The binder covered a surface of strands and loops on RNA 2',3'-cyclic phosphodiesterase from a Calditrichota bacterium. This surface was rich in arginine and lysine, with aromatic, aliphatic and acidic side chains among them. The binder was a helical minibinder of 63 residues.

Target sequence: MEKIRTFVAIAISPELQQAFGELLQAMRRIPGDVKWVAPESIHLTLKFLGELTPDEVHRVFQGVETAVANTPAFSLATAGQGAFPSLKNPRVFWIGLKESGDGRLIPLQKRIEEALQTQGFAPEKRRFKAHLTVGRVRRPRNLRAITEAFVKYPFPEITFPVKEVLVMKSRLTPQRAYYTIQKAFPLQNH

Starting binder sequence: DDEEELAFLLEFLRAYYEENRDWLEPMSINDVIWLFADVYAVDPLEVEKFRPEFVALLRELRQ

This is the structural model for those sequences.
Amino acid sequence: MEKIRTFVAIAISPELQQAFGELLQAMRRIPGDVKWVAPESIHLTLKFLGELTPDEVHRVFQGVETAVANTPAFSLATAGQGAFPSLKNPRVFWIGLKESGDGRLIPLQKRIEEALQTQGFAPEKRRFKAHLTVGRVRRPRNLRAITEAFVKYPFPEITFPVKEVLVMKSRLTPQRAYYTIQKAFPLQNH
Amino acid sequence: DDEEELAFLLEFLRAYYEENRDWLEPMSINDVIWLFADVYAVDPLEVEKFRPEFVALLRELRQ
């Protein structure tokens, strides 16, 4: 049976995508070997599920639907630069996120984990850290200069609405991976 | 090139596994690879390209 590489995510706004485009344009001027994420592919991952059968994907839909049923829409804002494992030893560069309100993101992610656990999916053991991955270091060539430039880049604080949770799939072509929506689950209005 | 990128990825996979051995050890090798790829932003095309080397390293680490 064909497997579908699946994750649960929140999309970013077009305004934020444009800001990432400007960041990447600036960063690509610096010699080095970082694979920067295309702005249209940048998203907030809530749960990575790996390769699933279509029946398993259907159970993901049921779990996510349950998890979002009583969650009001909220907003997030970008909140500075970071890296995993650290800025002193960067492997993945990211832009952080904060809530501009009453702390609905962490509880939502937790409900998704719990609802998916009820559907048979193992919960993530690591603490959830909201972030937008923007690049991966392929080789440490000129990495100090790249890291300094990334940290110093004046990335704007941009607020964007979270009105739905997406179940995404990853599709491969010989050239790149593409992300498409399998199903969208609106949060509670208003 | 691919050889240098692979060496760097294997370095991170080894460190990731050694730091997290307790909870990664009971997982299947395939699940560990995909979780590593999620954490370190390795795209699916790169996973398939380097899968044999990732499998070989993880089998070595489990000995």

All structures were computed, and every statement about binding came from a prediction of the interface rather than a measurement. Each variant was compared with the parent sequence, meaning the best design up to that point.

## Variant 1: D1G

The D1G form of the binder was predicted to grip the target about as tightly as the parent sequence. At the binder's N-terminus, aspartate only grazed target R139, and glycine did the same, so the charge apparently contributed little. The edit was not kept.

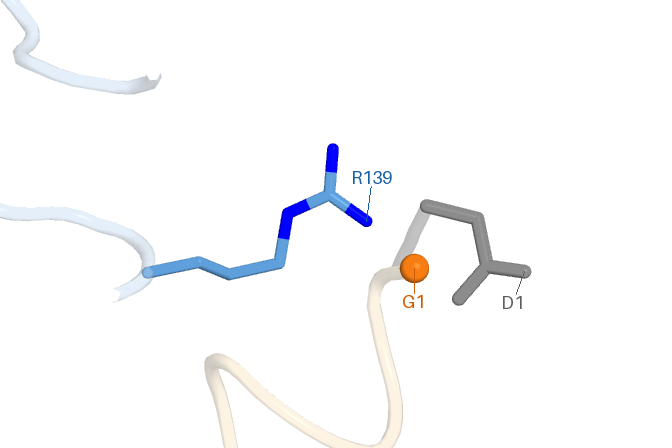
D1G near target R139, with the old side chain in gray, the new one in orange and target residues in blue. Throughout, dashed lines are the polar contacts of just the one model drawn; only those that persist from model to model count as bonds in the text.

## Variant 2: W23F+L45E

Given W23F+L45E, the variant was expected to fall short of the parent sequence in binding. Binder W23 in helix 1 had rested against target K125 and R126, and binder L45 in helix 3 against target L172 and R176. The variant could not be placed reliably, so its contacts were unknown. Either the smaller ring or a charge beside the target's leucine could have been responsible, and both edits were dropped.

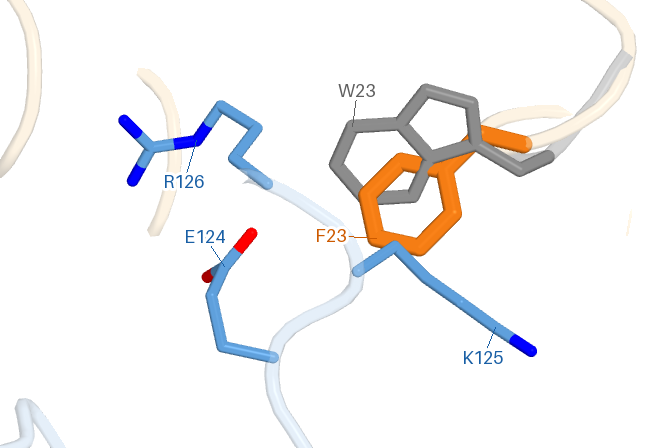
W23F, with the variant laid onto the earlier design's pose, beside target E124, K125 and R126.

## Variant 3: Y40F

With Y40F, recognition of the target was predicted to continue essentially unaltered. The tyrosine in binder helix 2 lay against target R91, whereas phenylalanine, lacking the hydroxyl, only brushed target V92 and R136. Elsewhere, binder E46 gained packing against target K35. Tyrosine stayed.

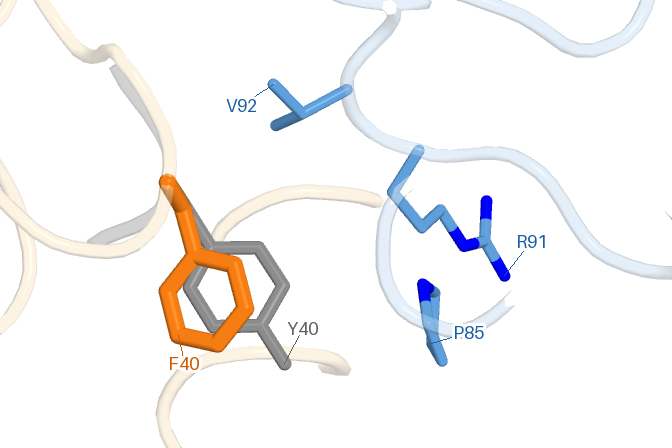
Y40F with target P85, R91 and V92.

## Variant 4: D38H

The D38H variant was modelled to associate with the target far more readily than the parent sequence. Aspartate in binder helix 2 had leaned on target F48, while histidine reached both F48 and target T45. A largely neutral ring probably suited this aromatic neighbourhood better than a carboxylate, which is costly to strip of water. D38H was carried forward.

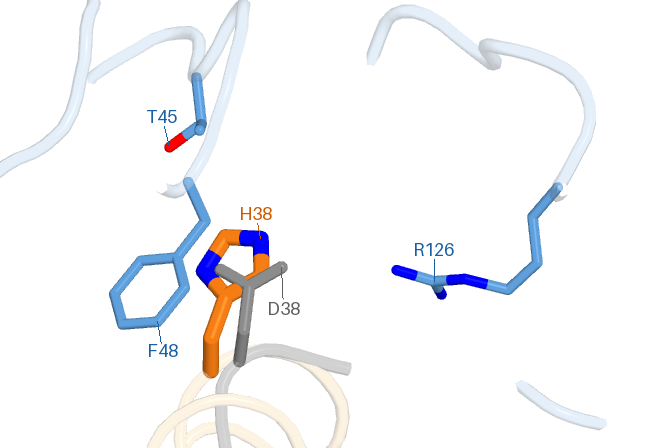
D38H with target T45, F48 and R126.

## Variant 5: L35R

The L35R edit boosted predicted affinity for the target. Leucine in binder helix 2 had made only glancing contact with target F48, E124 and R126. Arginine settled against F48 and formed a salt bridge with E124, suggesting that both its long stem and its charged tip were useful. L35R joined D38H in the parent sequence.

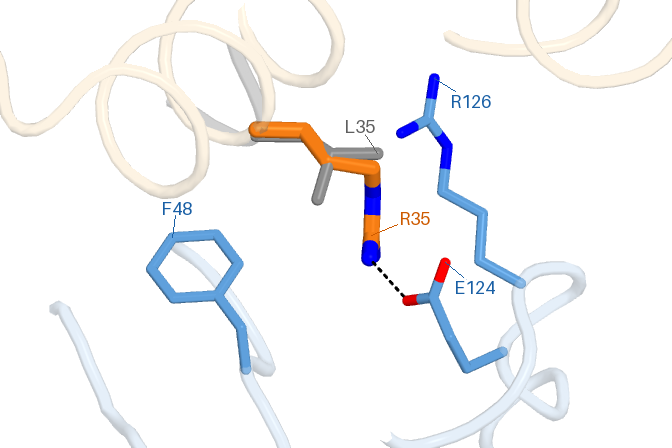
L35R with target F48, E124 and R126.

## Variant 6: H38V

The H38V form was predicted to grip the target far less tightly than the parent sequence. Valine preserved the helix 2 contact with target F48 but lost the one with target T45. Its short, branched side chain probably could not fill the ring's space, and valine is also a poor helix former. Histidine stayed.

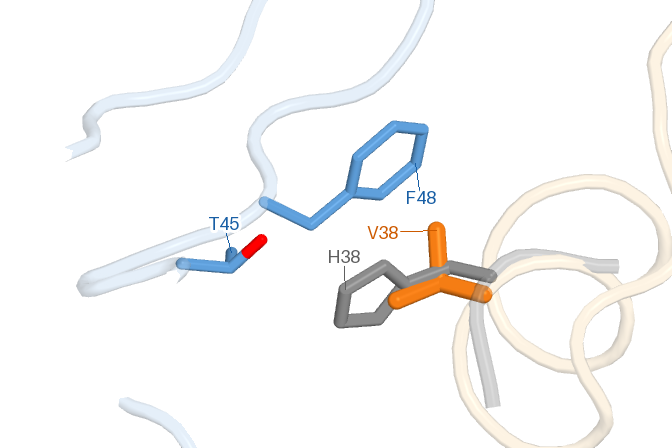
H38V with target T45 and F48.

## Variant 7: L45I

Given L45I, the variant was expected to roughly equal the parent sequence in binding. Both isomers packed from binder helix 3 against target L172 and R176, consistent with a site that accepted either shape. Binder W23 gained a hydrogen bond to the backbone of target P123, without evident benefit. The edit was set aside.

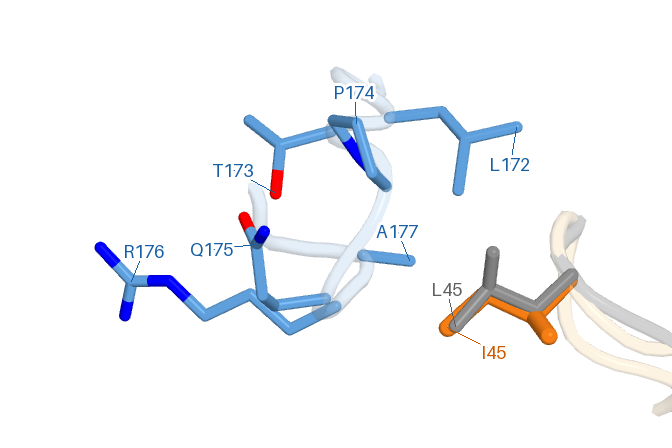
L45I beside the target segment from L172 to A177.

## Variant 8: D1H

With D1H, predicted recognition of the target remained much the same. Histidine at the binder's tip skimmed target R139, as aspartate had. Binder F12 lost its contact with target P85 at no apparent cost, and the parent sequence was retained.

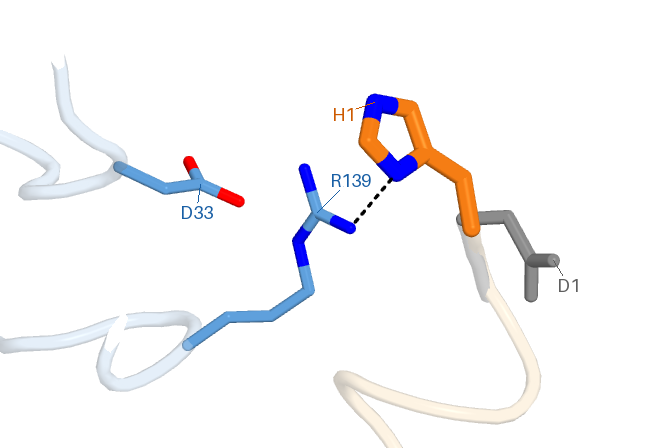
D1H with target D33 and R139.

## Variant 9: E46K

The E46K variant was modelled to associate about as readily as the parent sequence. Glutamate in binder helix 3 had formed salt bridges with target K35 and R136, whereas lysine scarcely reached R136. The bridge from binder D43 to target K35 also disappeared. The contacts did not explain why these losses were tolerated. The edit was not kept.

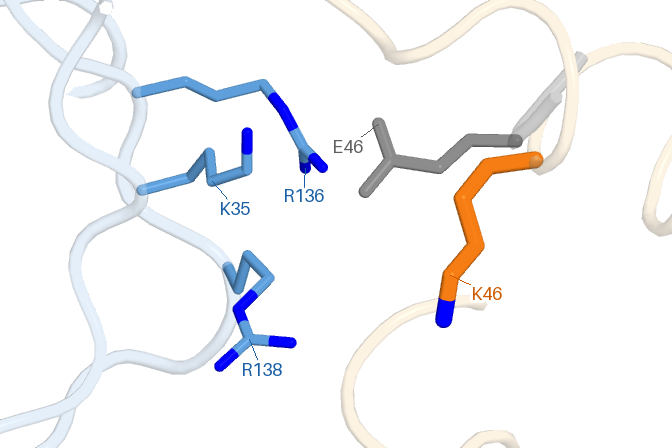
E46K with target K35, R136 and R138.

## Variant 10: Y40F

The Y40F edit, now made alongside binder H38 and R35, left predicted affinity about where it was. Here either ring lay against target R91 and V92, so the hydroxyl seemed dispensable. Binder F12 lost its packing against target P85. Tyrosine again stayed.

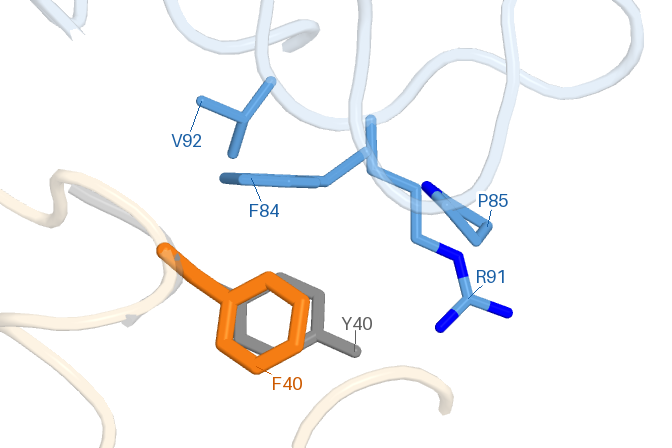
Y40F with target F84, P85, R91 and V92.

## Variant 11: L45W

The L45W form was predicted to hold the target less tightly than the parent sequence. Leucine had touched both target L172 and R176, but tryptophan kept only L172. Binder E5 also lost its salt bridge with target R138, while binder R35 gained a hydrogen bond to the backbone of target F48. The bulky ring probably fitted less well than leucine or isoleucine, and it was rejected.

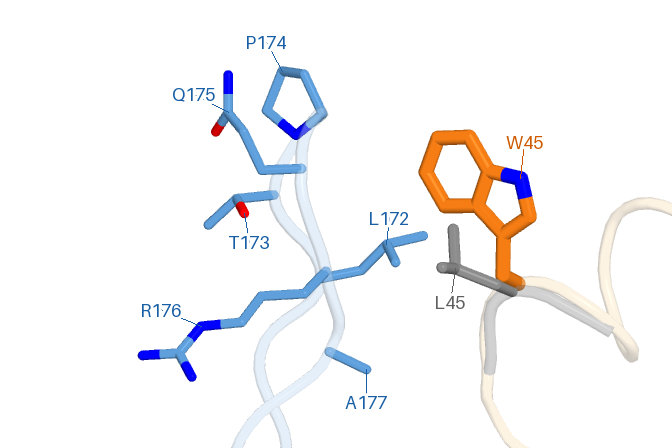
L45W beside the target segment from L172 to A177.

## Variant 12: L9I

Given L9I, binding was expected to be on a par with the parent sequence. Leucine in binder helix 1 made only marginal contact with target R136, while isoleucine rested on target R91. The new contact brought no clear advantage, so leucine remained.

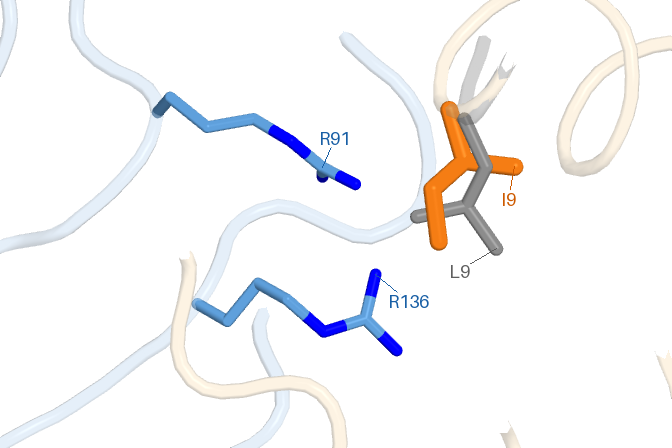
L9I with target R91 and R136.

## Variant 13: E5R+F12I

With E5R+F12I in binder helix 1, recognition was predicted to continue largely unchanged. Binder E5 had formed salt bridges with target R136 and R138. Arginine put a like charge near both, but still packed against R138 and hydrogen-bonded to the backbone of target V137 and R138. At binder position 12, isoleucine kept phenylalanine's contact with target R91 but not with target P85.

Binder E46 switched a salt bridge from target R136 to R138, binder D43 lost its bridge to target K35, and binder L45 reached target P174. Gains and losses may have cancelled, though neither edit was tested alone. Neither was kept.

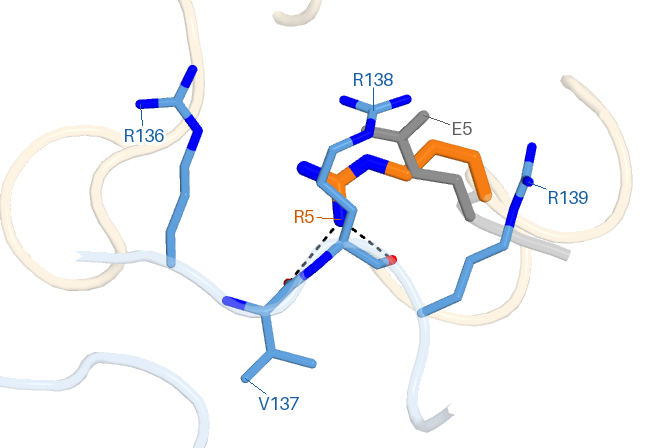
E5R with target R136, V137, R138 and R139.

## Variant 14: H38M

The H38M variant was modelled to associate less readily than the parent sequence. Methionine lay against target F7 and F48, whereas histidine had spanned target T45 and F48. Its length may explain why it cost less than valine, but hydrophobicity alone seemed insufficient. Histidine, the only residue tried here that packed against target T45, was retained.

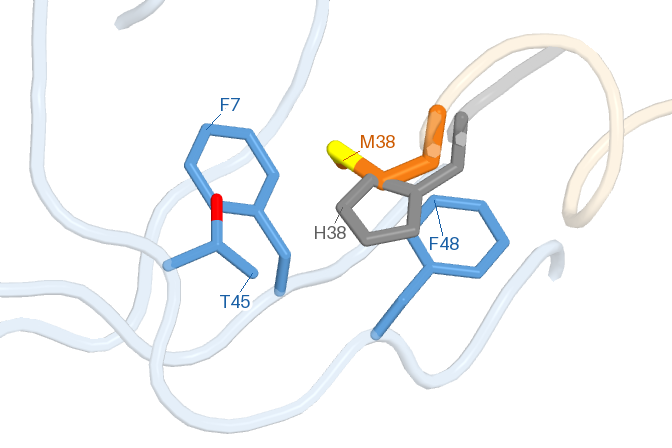
H38M with target F7, T45 and F48.

## Variant 15: F12S+E46D

The F12S+E46D edits raised predicted affinity for the target. In binder helix 1, serine replaced phenylalanine's packing against target P85 and R91 with a hydrogen bond to R91. In helix 3, the shorter aspartate preserved the salt bridges with target K35 and R136.

Binder E11 also gained a salt bridge with target R91, and binder L9 and A41 settled against target R136 and V92, respectively. More polar surroundings may have suited target R91, but neither edit could be credited alone. Both were carried forward.

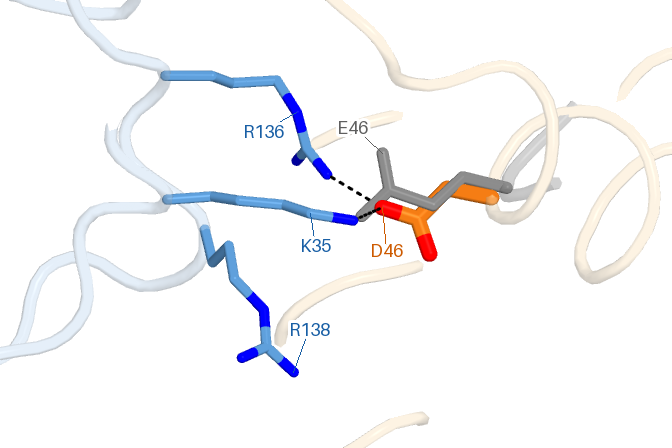
E46D with target K35, R136 and R138.

## Variant 16: Y16F

The Y16F form was predicted to grip the target about as tightly as the parent sequence. Neither ring at this helix 1 position made a lasting contact with the target. Binder W23 gained packing against target R126, and binder R35 a hydrogen bond to the backbone of target F48, without evident benefit. The edit was not kept.

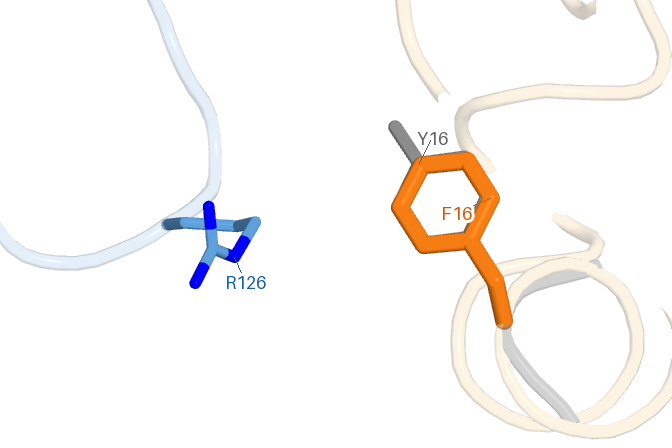
Y16F with target R126.

## Variant 17: F8M

Given F8M, the variant was expected to roughly match the parent sequence in binding. Methionine in binder helix 1 kept phenylalanine's contacts with target R91, V137 and P140 and added target R139, suggesting that a flexible nonpolar chain could replace the ring. Binder E5 gained a salt bridge with target R139, binder R35 a hydrogen bond to the backbone of target F48, and binder Y40 contact with target V92. These additions brought no clear gain, and phenylalanine stayed.

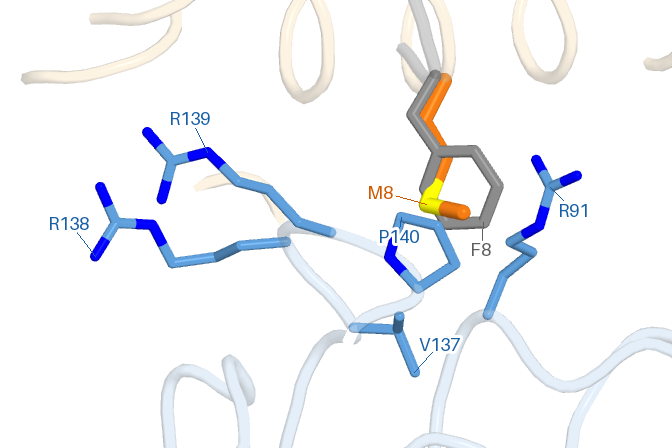
F8M with target R91, V137, R138, R139 and P140.

## The overall best design

The best design carried F12S+L35R+D38H+E46D. It was predicted to bind far better than the starting sequence, and its interface was modelled with confidence.

Final binder sequence: DDEEELAFLLESLRAYYEENRDWLEPMSINDVIWRFAHVYAVDPLDVEKFRPEFVALLRELRQ

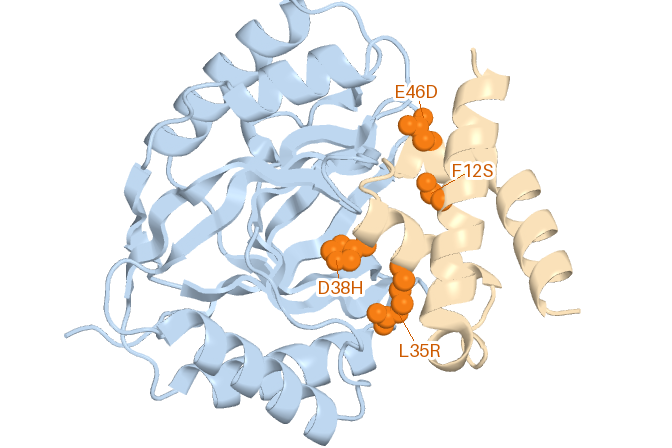
The whole final complex, with the target in pale blue, the binder in pale orange and side chains that differ from the start as orange spheres.

## What the predictions favored

The clearest preferences lay in binder helix 2, around target F48. The predictions favored histidine at binder position 38, reaching target T45, and arginine at position 35, pairing with target E124. Binder W34 also lay against target R5, F48 and E51, although it was never varied.

Elsewhere on the binder, they accepted a medium-sized aliphatic residue at 45 against target L172 and R176, phenylalanine or methionine at 8, and tyrosine or phenylalanine at 40. Serine at 12, facing target R91, and aspartate at 46, facing target K35 and R136, were favored as a pair, though an acid at 46 did not appear essential. The edits at binder positions 1, 9 and 16 made little difference.

The predictions argued against aspartate, valine or methionine at binder position 38, tryptophan at 45, and the combination W23F+L45E.